The target is an ImmA/IrrE family metallo-endopeptidase from *Clostridioides mangenotii*, and the sequence used here may be only one domain of it. Proteins of this family carry the HExxH motif typical of zinc-dependent peptidases, seen here as H69, E70 and H73.

Target sequence: MSNIKKTIKALVKTYNTRNVYELCSCLNINILKDDLKYFKGYFLRDNKSVSIVIDSNLSEYEERCVVAHELGHVVLHSGSNICFLTNYTYSNTKKLENEANEFAAELLVSDENIQEAMEKQFSMVEQMACYFEVPNELIEYKFKHKL

The binder is a minibinder of 89 residues, and the changes below were made to it one step at a time, each on the best design so far.

Starting binder sequence: MELKEVASYLDEEQLELMEEVLEENGLSPEQLKVIGVYTDDGDTPIIVFLLEKEDPDGDYTYYMLVFKGDDLRLRKLFALSPNLELHIY

Computed backbone of the complex, before any changes:
């Protein structure tokens, strides 16, 4: 079991939910919406609070994924220096983003969920994405890493 | 760093637009300190400045100044205290 799957198992056990909005509530993370235009969302932490701000133009499915992605950063990368303080230039590590994407995928769609969908003979990515209410890319991730 | 020092990230048209947008919002560059910079590596890169303004009562107001090409948006952030950590997706 990956370290990210272990982390999610611990979160779900602690707070008795896999619902990303409920987890944010339990963790005292504010979720806000705004018209961001050029990016999907951001998180902001100061000495007193953590907020996740979501682009108001996202679909319901995209919104859940973006919240889960940013929650992944809050949970997995807490205490990391923020990407923006590295010499006034873009410093984005693919590793950190891949970890946040893995966190979102594993939180929103478990391996058991995929197994159940296959038993119901959902065989197309779009069918599963609609069934789980997530973007197609998240389901594609689950299949890449299942094998 | 001071906001005027960001000229290395912006062309002249972007600098003029920045000054106009700040003035429309009652802000001057001297009031603002750049506490973070984000850019992506696209053909028309997004450039984001995280800005800090010290208010007369000793509190702070934070802004995100977002450029993409000739488009600029100024956004007030909901931060309540210093030592910000920001991640953009």
């Amino acid at each position: 079991m990956s370290n990210i799957k272990k982390t999610i198992k611990a979160l779900v056990k602690t707070y008795n939910t896999r619902n990303v909005y409920e987890l944010c509530s339990c963790l005292n993370i504010n979720i806000l919406k705004d018209d961001l235009k050029y990016f999907k969302g951001y998180f902001l932490r100061d000495n007193k609070s953590v907020s996740i701000v979501i682009d108001s133009n996202l679909s319901e499915y995209e919104e859940r994924c973006v919240v889960a992605h940013e929650l992944g950063h809050v949970v997995l990368h807490s205490g990391s220096n923020i990407c923006f303080l590295t010499n006034y230039t873009y410093s984005n590590t693919k590793k950190l983003e891949n970890e946040a994407n893995e966190f979102a995928a594993e939180l929103l769609v478990s391996d058991e969920n995929i197994q159940e969908a296959m038993e119901k003979q959902f065989s197309m990515v779009e069918q599963m994405a609609c069934y789980f209410e997530v973007p197609n890319e998240l389901i594609e991730y689950k299949f890449k890493h299942k094998l | 760093m001071e906001l005027k020092e960001v000229a290395s990230y912006l062309d002249e048209e972007q600098l003029e637009l920045m000054e106009e947008v700040l003035e429309e919002n009652g802000l001057s560059p001297e009031q603002l300190k750049v506490i973070g910079v984000y850019t992506d590596d696209g053909d028309t890169p997004i450039i984001v400045f995280l800005l800090e303004k010290e208010d007369p009562d000793g509190d702070y107001t934070y802004y995100m100044l977002v450029f993409k090409g000739d488009d600029l948006r100024l956004r007030k952030l909901f931060a309540l205290s210093p030592n910000l950590e920001l991640h953009i997706y």

The target's site is built around a strand running from K40 to D46. On one side lies a loop, D35 to F39, with a greasy, aromatic tip at Y38 and F39; on the other lies the loop from S80 to L85. Helix residues V66, H69, E70, H73 and E97 line the floor. Charge is mixed: D34, D35, D46, E70 and E97 are acidic, while K37, K40 and R45 are basic. The starting binder lays its last strand, residues 85 to 89, along the target strand, and its neighboring strands reach toward the 35 to 39 loop. All structures and all statements about binding here come from a structure prediction model; nothing was measured in an assay.

The first step made three changes: I35V in the binder's first strand, L84I in the loop before its last strand, and L86M in that last strand. Together they are predicted to improve binding, and all three were carried forward. L86 had rested on the target's Y42 and L44; M86 kept both, added C83 and gained a backbone hydrogen bond with F84. I84 held on to L44 but let go of D46, and residue 35 only grazed the target either way. Methionine's long, flexible side chain may suit this greasy patch, though the three changes were not separated.

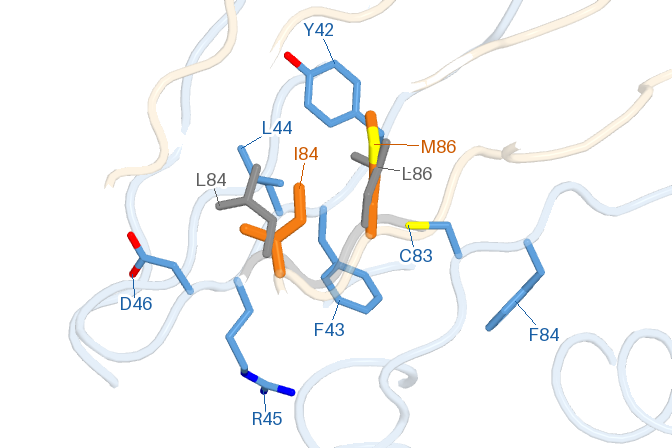
Binder changes L86M and L84I near target residues Y42, L44, D46, C83 and F84, with old side chains in gray, new ones in orange and the target in blue. Each close-up shows one of several predicted models, with close polar atoms joined by dashes; the text goes by what most predictions agree on, which may be fewer bonds.

The second step was a single change, L80S, in the loop that faces the target's D46. Predicted affinity increased, and S80 joined the current lead. L80 had made only slight contact with D46, whereas the backbone of S80 hydrogen-bonds to it. Nearby, binder residues I46 and V48 came to rest on the target's F39. A small polar side chain probably sits more easily beside a charged aspartate than a greasy leucine does.

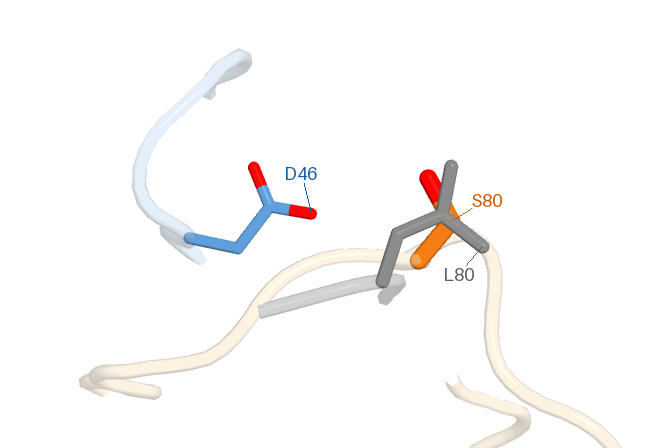
Binder change L80S beside the target's D46.

Next came I46Y, R75Q and A79R, at a loop, a strand and a second loop of the binder. The trio is predicted to impair binding severely, so the lead stayed as it was. Y46 kept the target's Y38 but lost F39. R75 had formed a salt bridge with D34 and a hydrogen bond to the backbone of D35; Q75 kept only a hydrogen bond to D34. R79 lost A79's contacts with L44 and D46. Giving up a positive charge next to D34 is a likely part of the cost, but the step does not show how much each change contributed.

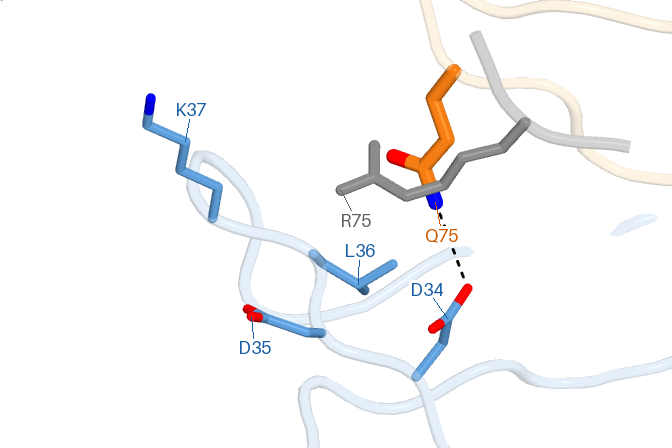
Binder change R75Q near target residues D34, D35, L36 and K37.

The fourth step combined V66I, A79Q and Y89W, the last at the binder's C-terminal residue. Predicted affinity fell sharply, and none of the three was kept. I66 still covered the target's F39 and added Y38. W89 kept every contact listed for Y89: backbone hydrogen bonds with K40 and G41, and packing on K40, V66 and H69. Q79, however, lost L44 and D46, and the binder's L77 came away from Y42 and L44. These losses may matter, but the contacts do not account for so large a drop.

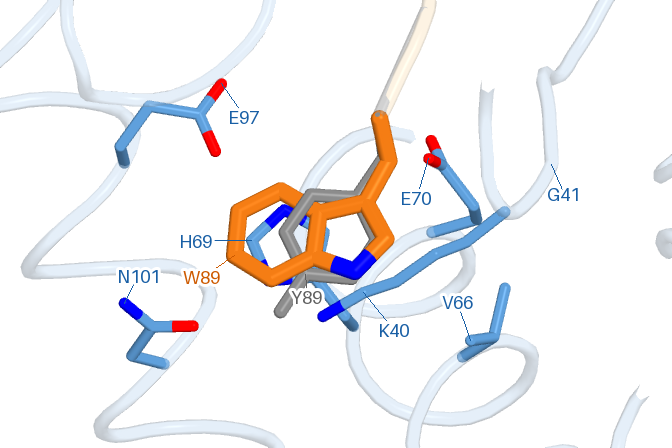
Binder change Y89W near target residues K40, G41, V66, H69 and E70.

E85D was tried alone, in the binder's last strand opposite the target's R45. It left predicted affinity about where it was, and E85 stayed. Both side chains formed a salt bridge with R45 and packed on F43, and the backbone pairing with R45 was unchanged. The shorter acid keeps the same charge, which probably explains why so little changed.

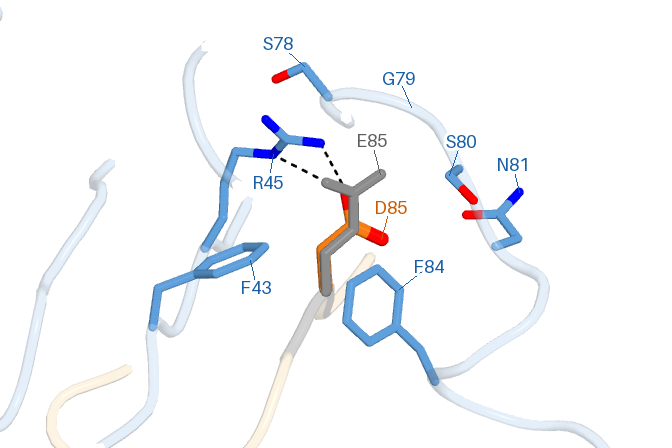
Binder change E85D near target residues F43 and R45.

D71N, P82N and Y89W were then combined. This set, too, is predicted to impair binding severely, and the lead was left alone. D71 had bridged to the target's K37 and hydrogen-bonded to Y38; N71 merely brushed Y38. N82 still hydrogen-bonded to N47, and W89 again kept all of tyrosine's contacts. Losing a negative charge opposite a lysine is a plausible cost. Y89W has now appeared in two poor combinations, which raises suspicion without isolating it.

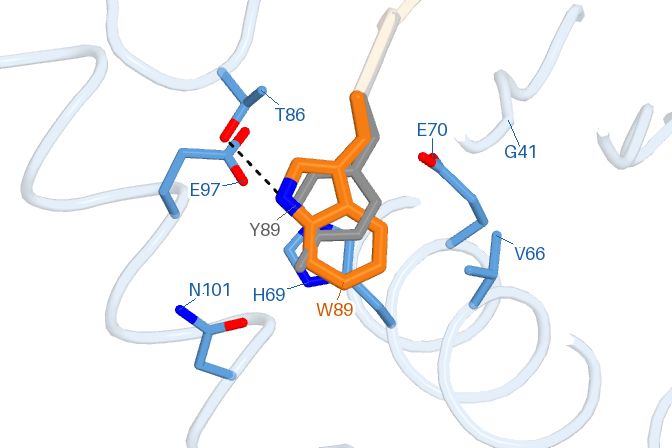
Binder change Y89W near target residues G41, V66, H69 and E70.

In the seventh step I46L, V48I and E85S were changed at once: two greasy residues near the target's F39, and the acid opposite R45. The combination is predicted to improve binding, and it became the current lead. L46 still packed on Y38 and F39, and I48 still packed on F39. S85 lost the salt bridge with R45 and the contact with F43, keeping only the backbone pairing. The binder's R73 gained a hydrogen bond to the backbone of D35. The contacts do not say which change helped, but the salt bridge with R45 was evidently not essential to the prediction.

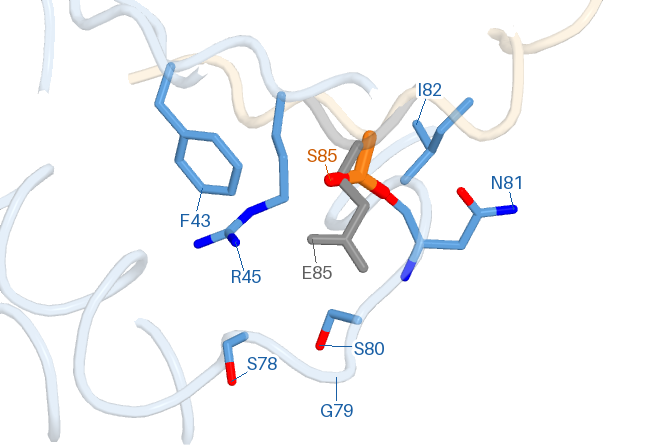
Binder change E85S near target residues F43, R45, S80, N81 and I82.

P82L, I88W and Y89M followed, one in the loop and two at the end of the last strand. Predicted affinity decreased greatly, and the changes were dropped. The binder also shifted in its modelled position on the target. L82 lost the backbone hydrogen bond to N47, and M89 lost the backbone pairing with K40 and G41 along with its packing on V66 and H69. W88 stayed on F39. Swapping an aromatic ring for methionine may have loosened the strand's end, but with the whole binder moved, no single change can be blamed.

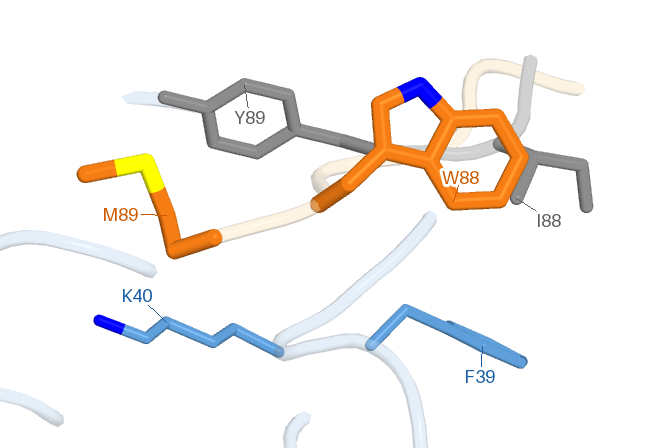
Binder changes Y89M and I88W near target residues F39 and K40, with the old binder laid onto the new pose.

V37I, alone in the binder's first strand, made no real difference to predicted binding and was not adopted. V37 grazed the target's L85; I37 grazed L85 and F84. One extra carbon at the fringe of the interface seems to have little to act on.

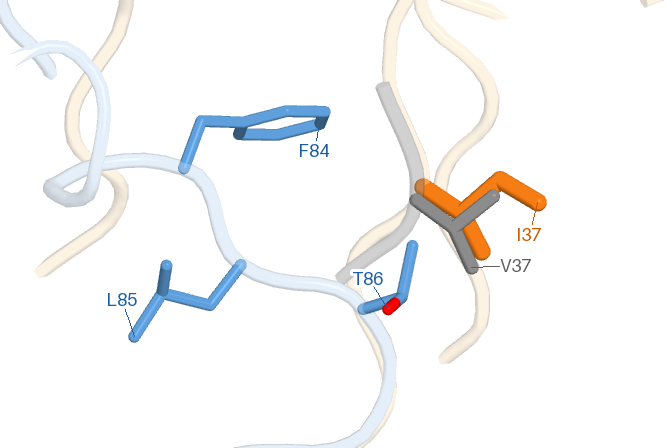
Binder change V37I near target residues F84, L85 and T86.

The tenth step joined V37T, D41G and F78L. Predicted affinity was essentially unchanged, and the lead stood. T37 made only glancing contact, position 41 touched nothing before or after, and L78 packed on the target's L32 just as F78 had. One greasy side chain replacing another against L32 probably accounts for the small effect at position 78.

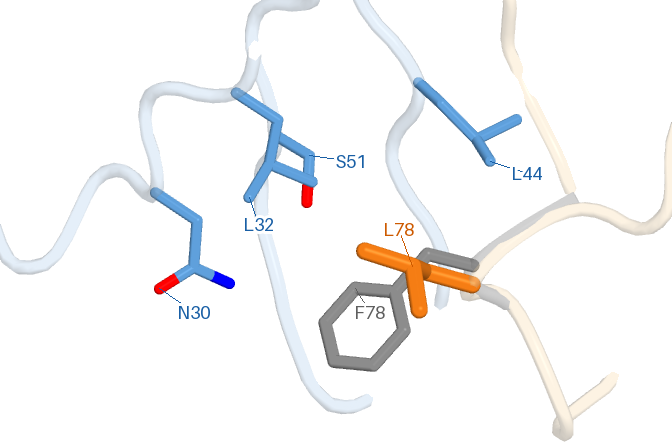
Binder change F78L near target residues N30, L32, L44 and S51.

I88F was a lone change in the last strand, facing the target's F39. It is predicted to impair binding, and I88 was retained. F88 packed on F39 and added Y42, but the binder's L46 lost its hold on F39. The bulkier ring may crowd its greasy neighbors, so that a new contact is paid for with an old one.

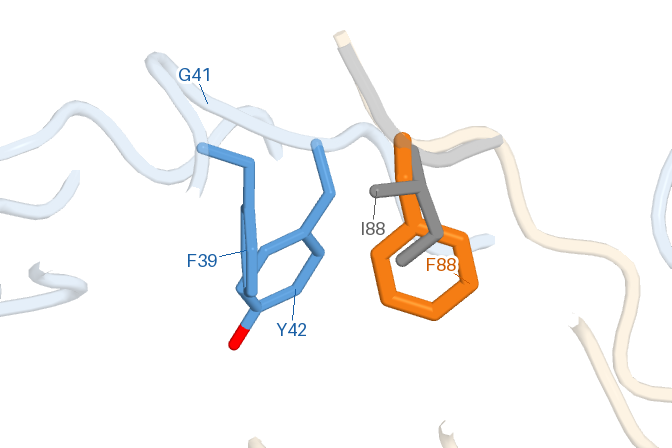
Binder change I88F near target residues F39, G41 and Y42.

R75K, P82T and H87K were changed together. Predicted affinity decreased, and the lead kept all three original residues. K75 preserved the salt bridge with the target's D34 and the hydrogen bond to the backbone of D35, while T82 still bonded to N47. The clearest loss was at position 87: H87 had hydrogen-bonded to E70, H73 and E97, and K87 replaced this network with a salt bridge to E97 alone. That is a likely contributor, though not an isolated one.

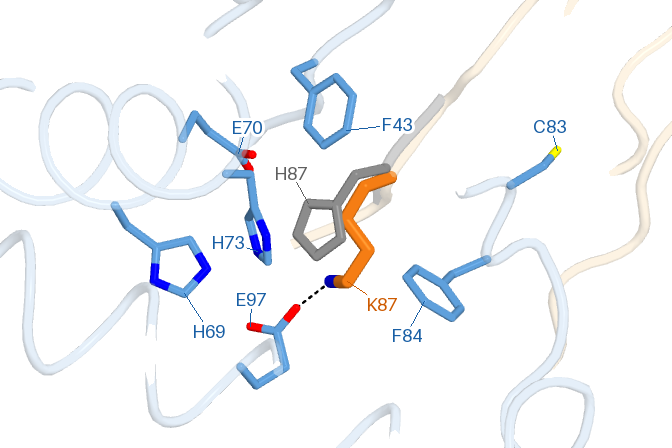
Binder change H87K near target residues F43, E70, H73 and E97.

S85A, on its own, returned to the position opposite the target's R45. Predicted binding stayed about the same, and S85 remained. A85 kept the backbone pairing with R45 and lightly packed on R45 and I82. Since that pairing does not depend on the side chain, either small residue appears to serve.

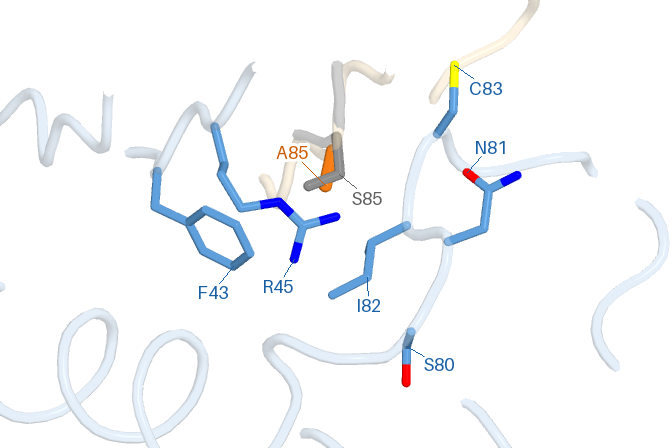
Binder change S85A near target residues F43, R45, N81 and I82.

Y38M, R73K and S80E made up the next step, and the result is a predicted loss of affinity; all were set aside. M38 touched the target only lightly, as Y38 had. E80 kept the backbone hydrogen bond to D46. R73 had bridged to D35, bonded to its backbone and packed on K37, whereas K73 scarcely reached D35. Lysine carries the same charge but offers fewer hydrogen bonds than arginine, which may be part of the reason.

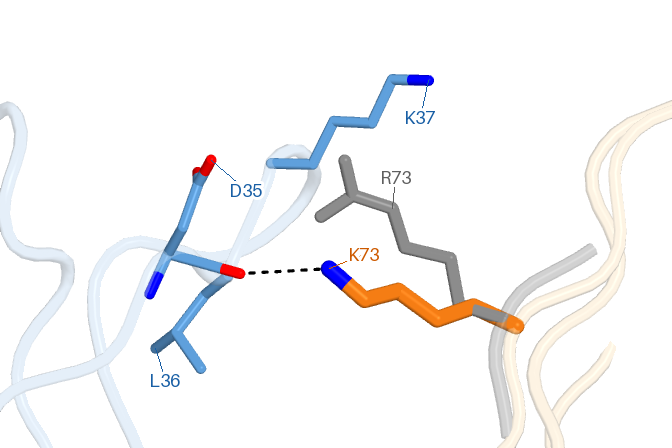
Binder change R73K near target residues D35, L36 and K37.

Y38L, S85D and Y89T came next, and they are predicted to impair binding, so the lead did not change. L38 packed on the target's F84, and D85 restored a salt bridge with R45. T89 kept the backbone pairing with K40 and G41 and hydrogen-bonded to H69 and E70, but lost the packing on K40 and V66. Threonine is much smaller than tyrosine and probably cannot cover the same surface; even so, the three effects remain entangled.

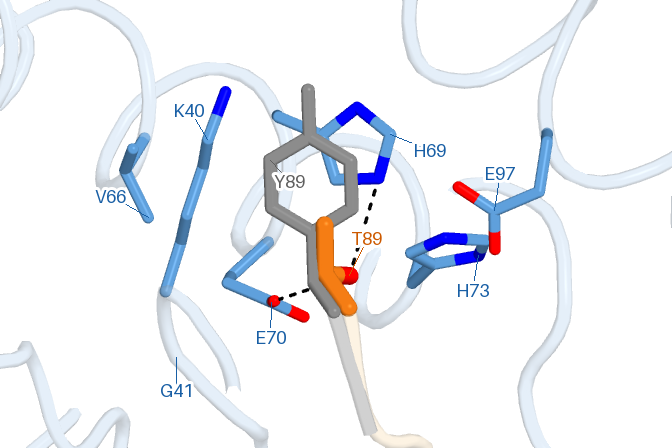
Binder change Y89T near target residues K40, G41, V66, H69 and E70.

L50N, P82E and S85F were tried as a set. Predicted affinity dropped steeply, and the set was rejected. Position 50 touched nothing on the target in either form. E82 lost the backbone hydrogen bond to N47. F85 kept its backbone pairing and packed on R45, I82 and F84, yet the binder's L46 lost both Y38 and F39. A bulky ring at position 85 may disturb its surroundings, but L50N or P82E could equally be responsible.

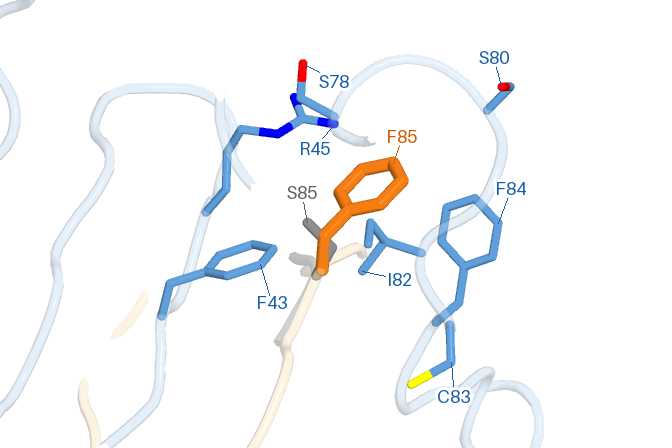
Binder change S85F near target residues R45, I82, C83 and F84.

Finally, G36L, L46I and R75S were combined. The outcome was a predicted decrease in affinity, and the lead was unchanged. L36 gained packing on the target's Y88, but I46 kept only Y38 and lost F39, and S75 lost every contact with D34 and D35. Removing the arginine's charge beside two aspartates is the most obvious cost, though not a proven one.

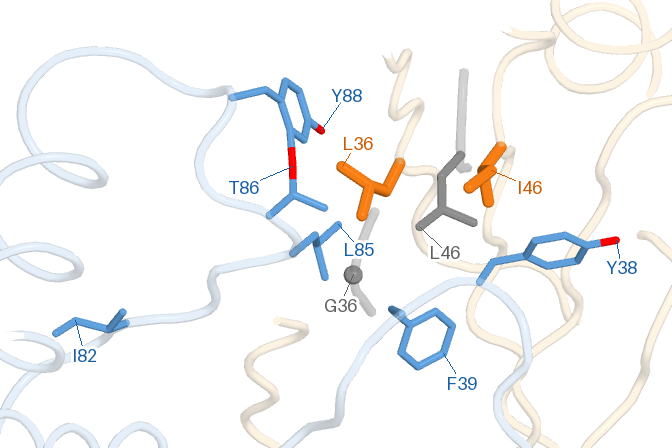
Binder changes L46I and G36L near target residues Y38, F39, L85 and Y88.

The best design overall was therefore the one reached at the seventh step. It differs from the start by I35V, I46L, V48I, L80S, L84I, E85S and L86M, and its predicted affinity is far higher than the starting design's.

Final binder sequence: MELKEVASYLDEEQLELMEEVLEENGLSPEQLKVVGVYTDDGDTPLIIFLLEKEDPDGDYTYYMLVFKGDDLRLRKLFASSPNISMHIY

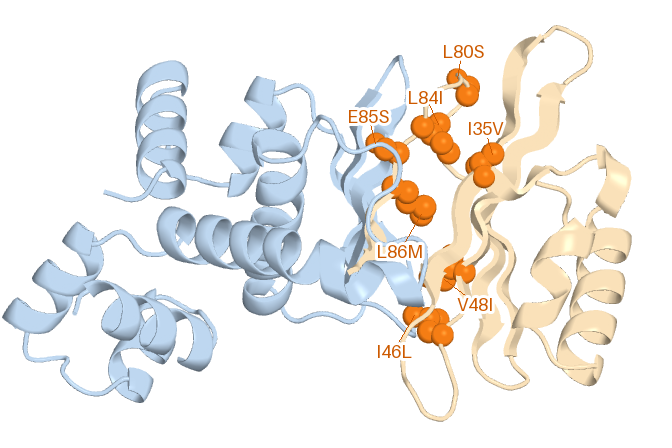
The whole final complex, with the target in pale blue, the binder in pale orange and the side chains that differ from the start as orange spheres.

What the predictions favor is a binder whose last strand pairs with the target's strand from K40 to R45 while its side chains serve distinct neighborhoods. At the strand's end, Y89 covers K40, V66 and H69; tryptophan, methionine and threonine there all appeared in losing combinations, though never alone. H87 reaches E70, H73 and E97, and lysine gave a poorer network in its one, combined, trial. Position 86 wants a greasy side chain against Y42 and L44, with methionine part of an improving set. Position 85 accepts serine or alanine equally, and a salt bridge with R45 seems optional.

Around F39, the design favors medium-sized greasy residues: L46, I48, M64, V66 and I88. Phenylalanine at 88 was predicted to be worse on its own, so more aromatic bulk is not automatically better there. Along the acidic edge, arginine at 75 faces D34 and arginine at 73 faces D35, while D71 answers K37. Replacements that weakened these contacts belonged to losing sets, but so did R75K, which kept them.

Near D46 and N47, serine at 80 was predicted to beat leucine in a direct comparison. A79 and P82 are best left alone on present evidence, since every set that altered them lost, even if the blame is shared. Positions 37 and 41, which touch the target lightly or not at all, offered little to gain. The main things to avoid are lost charge pairing beside the aspartates, oversized rings near F39, and disruption of the last strand's end.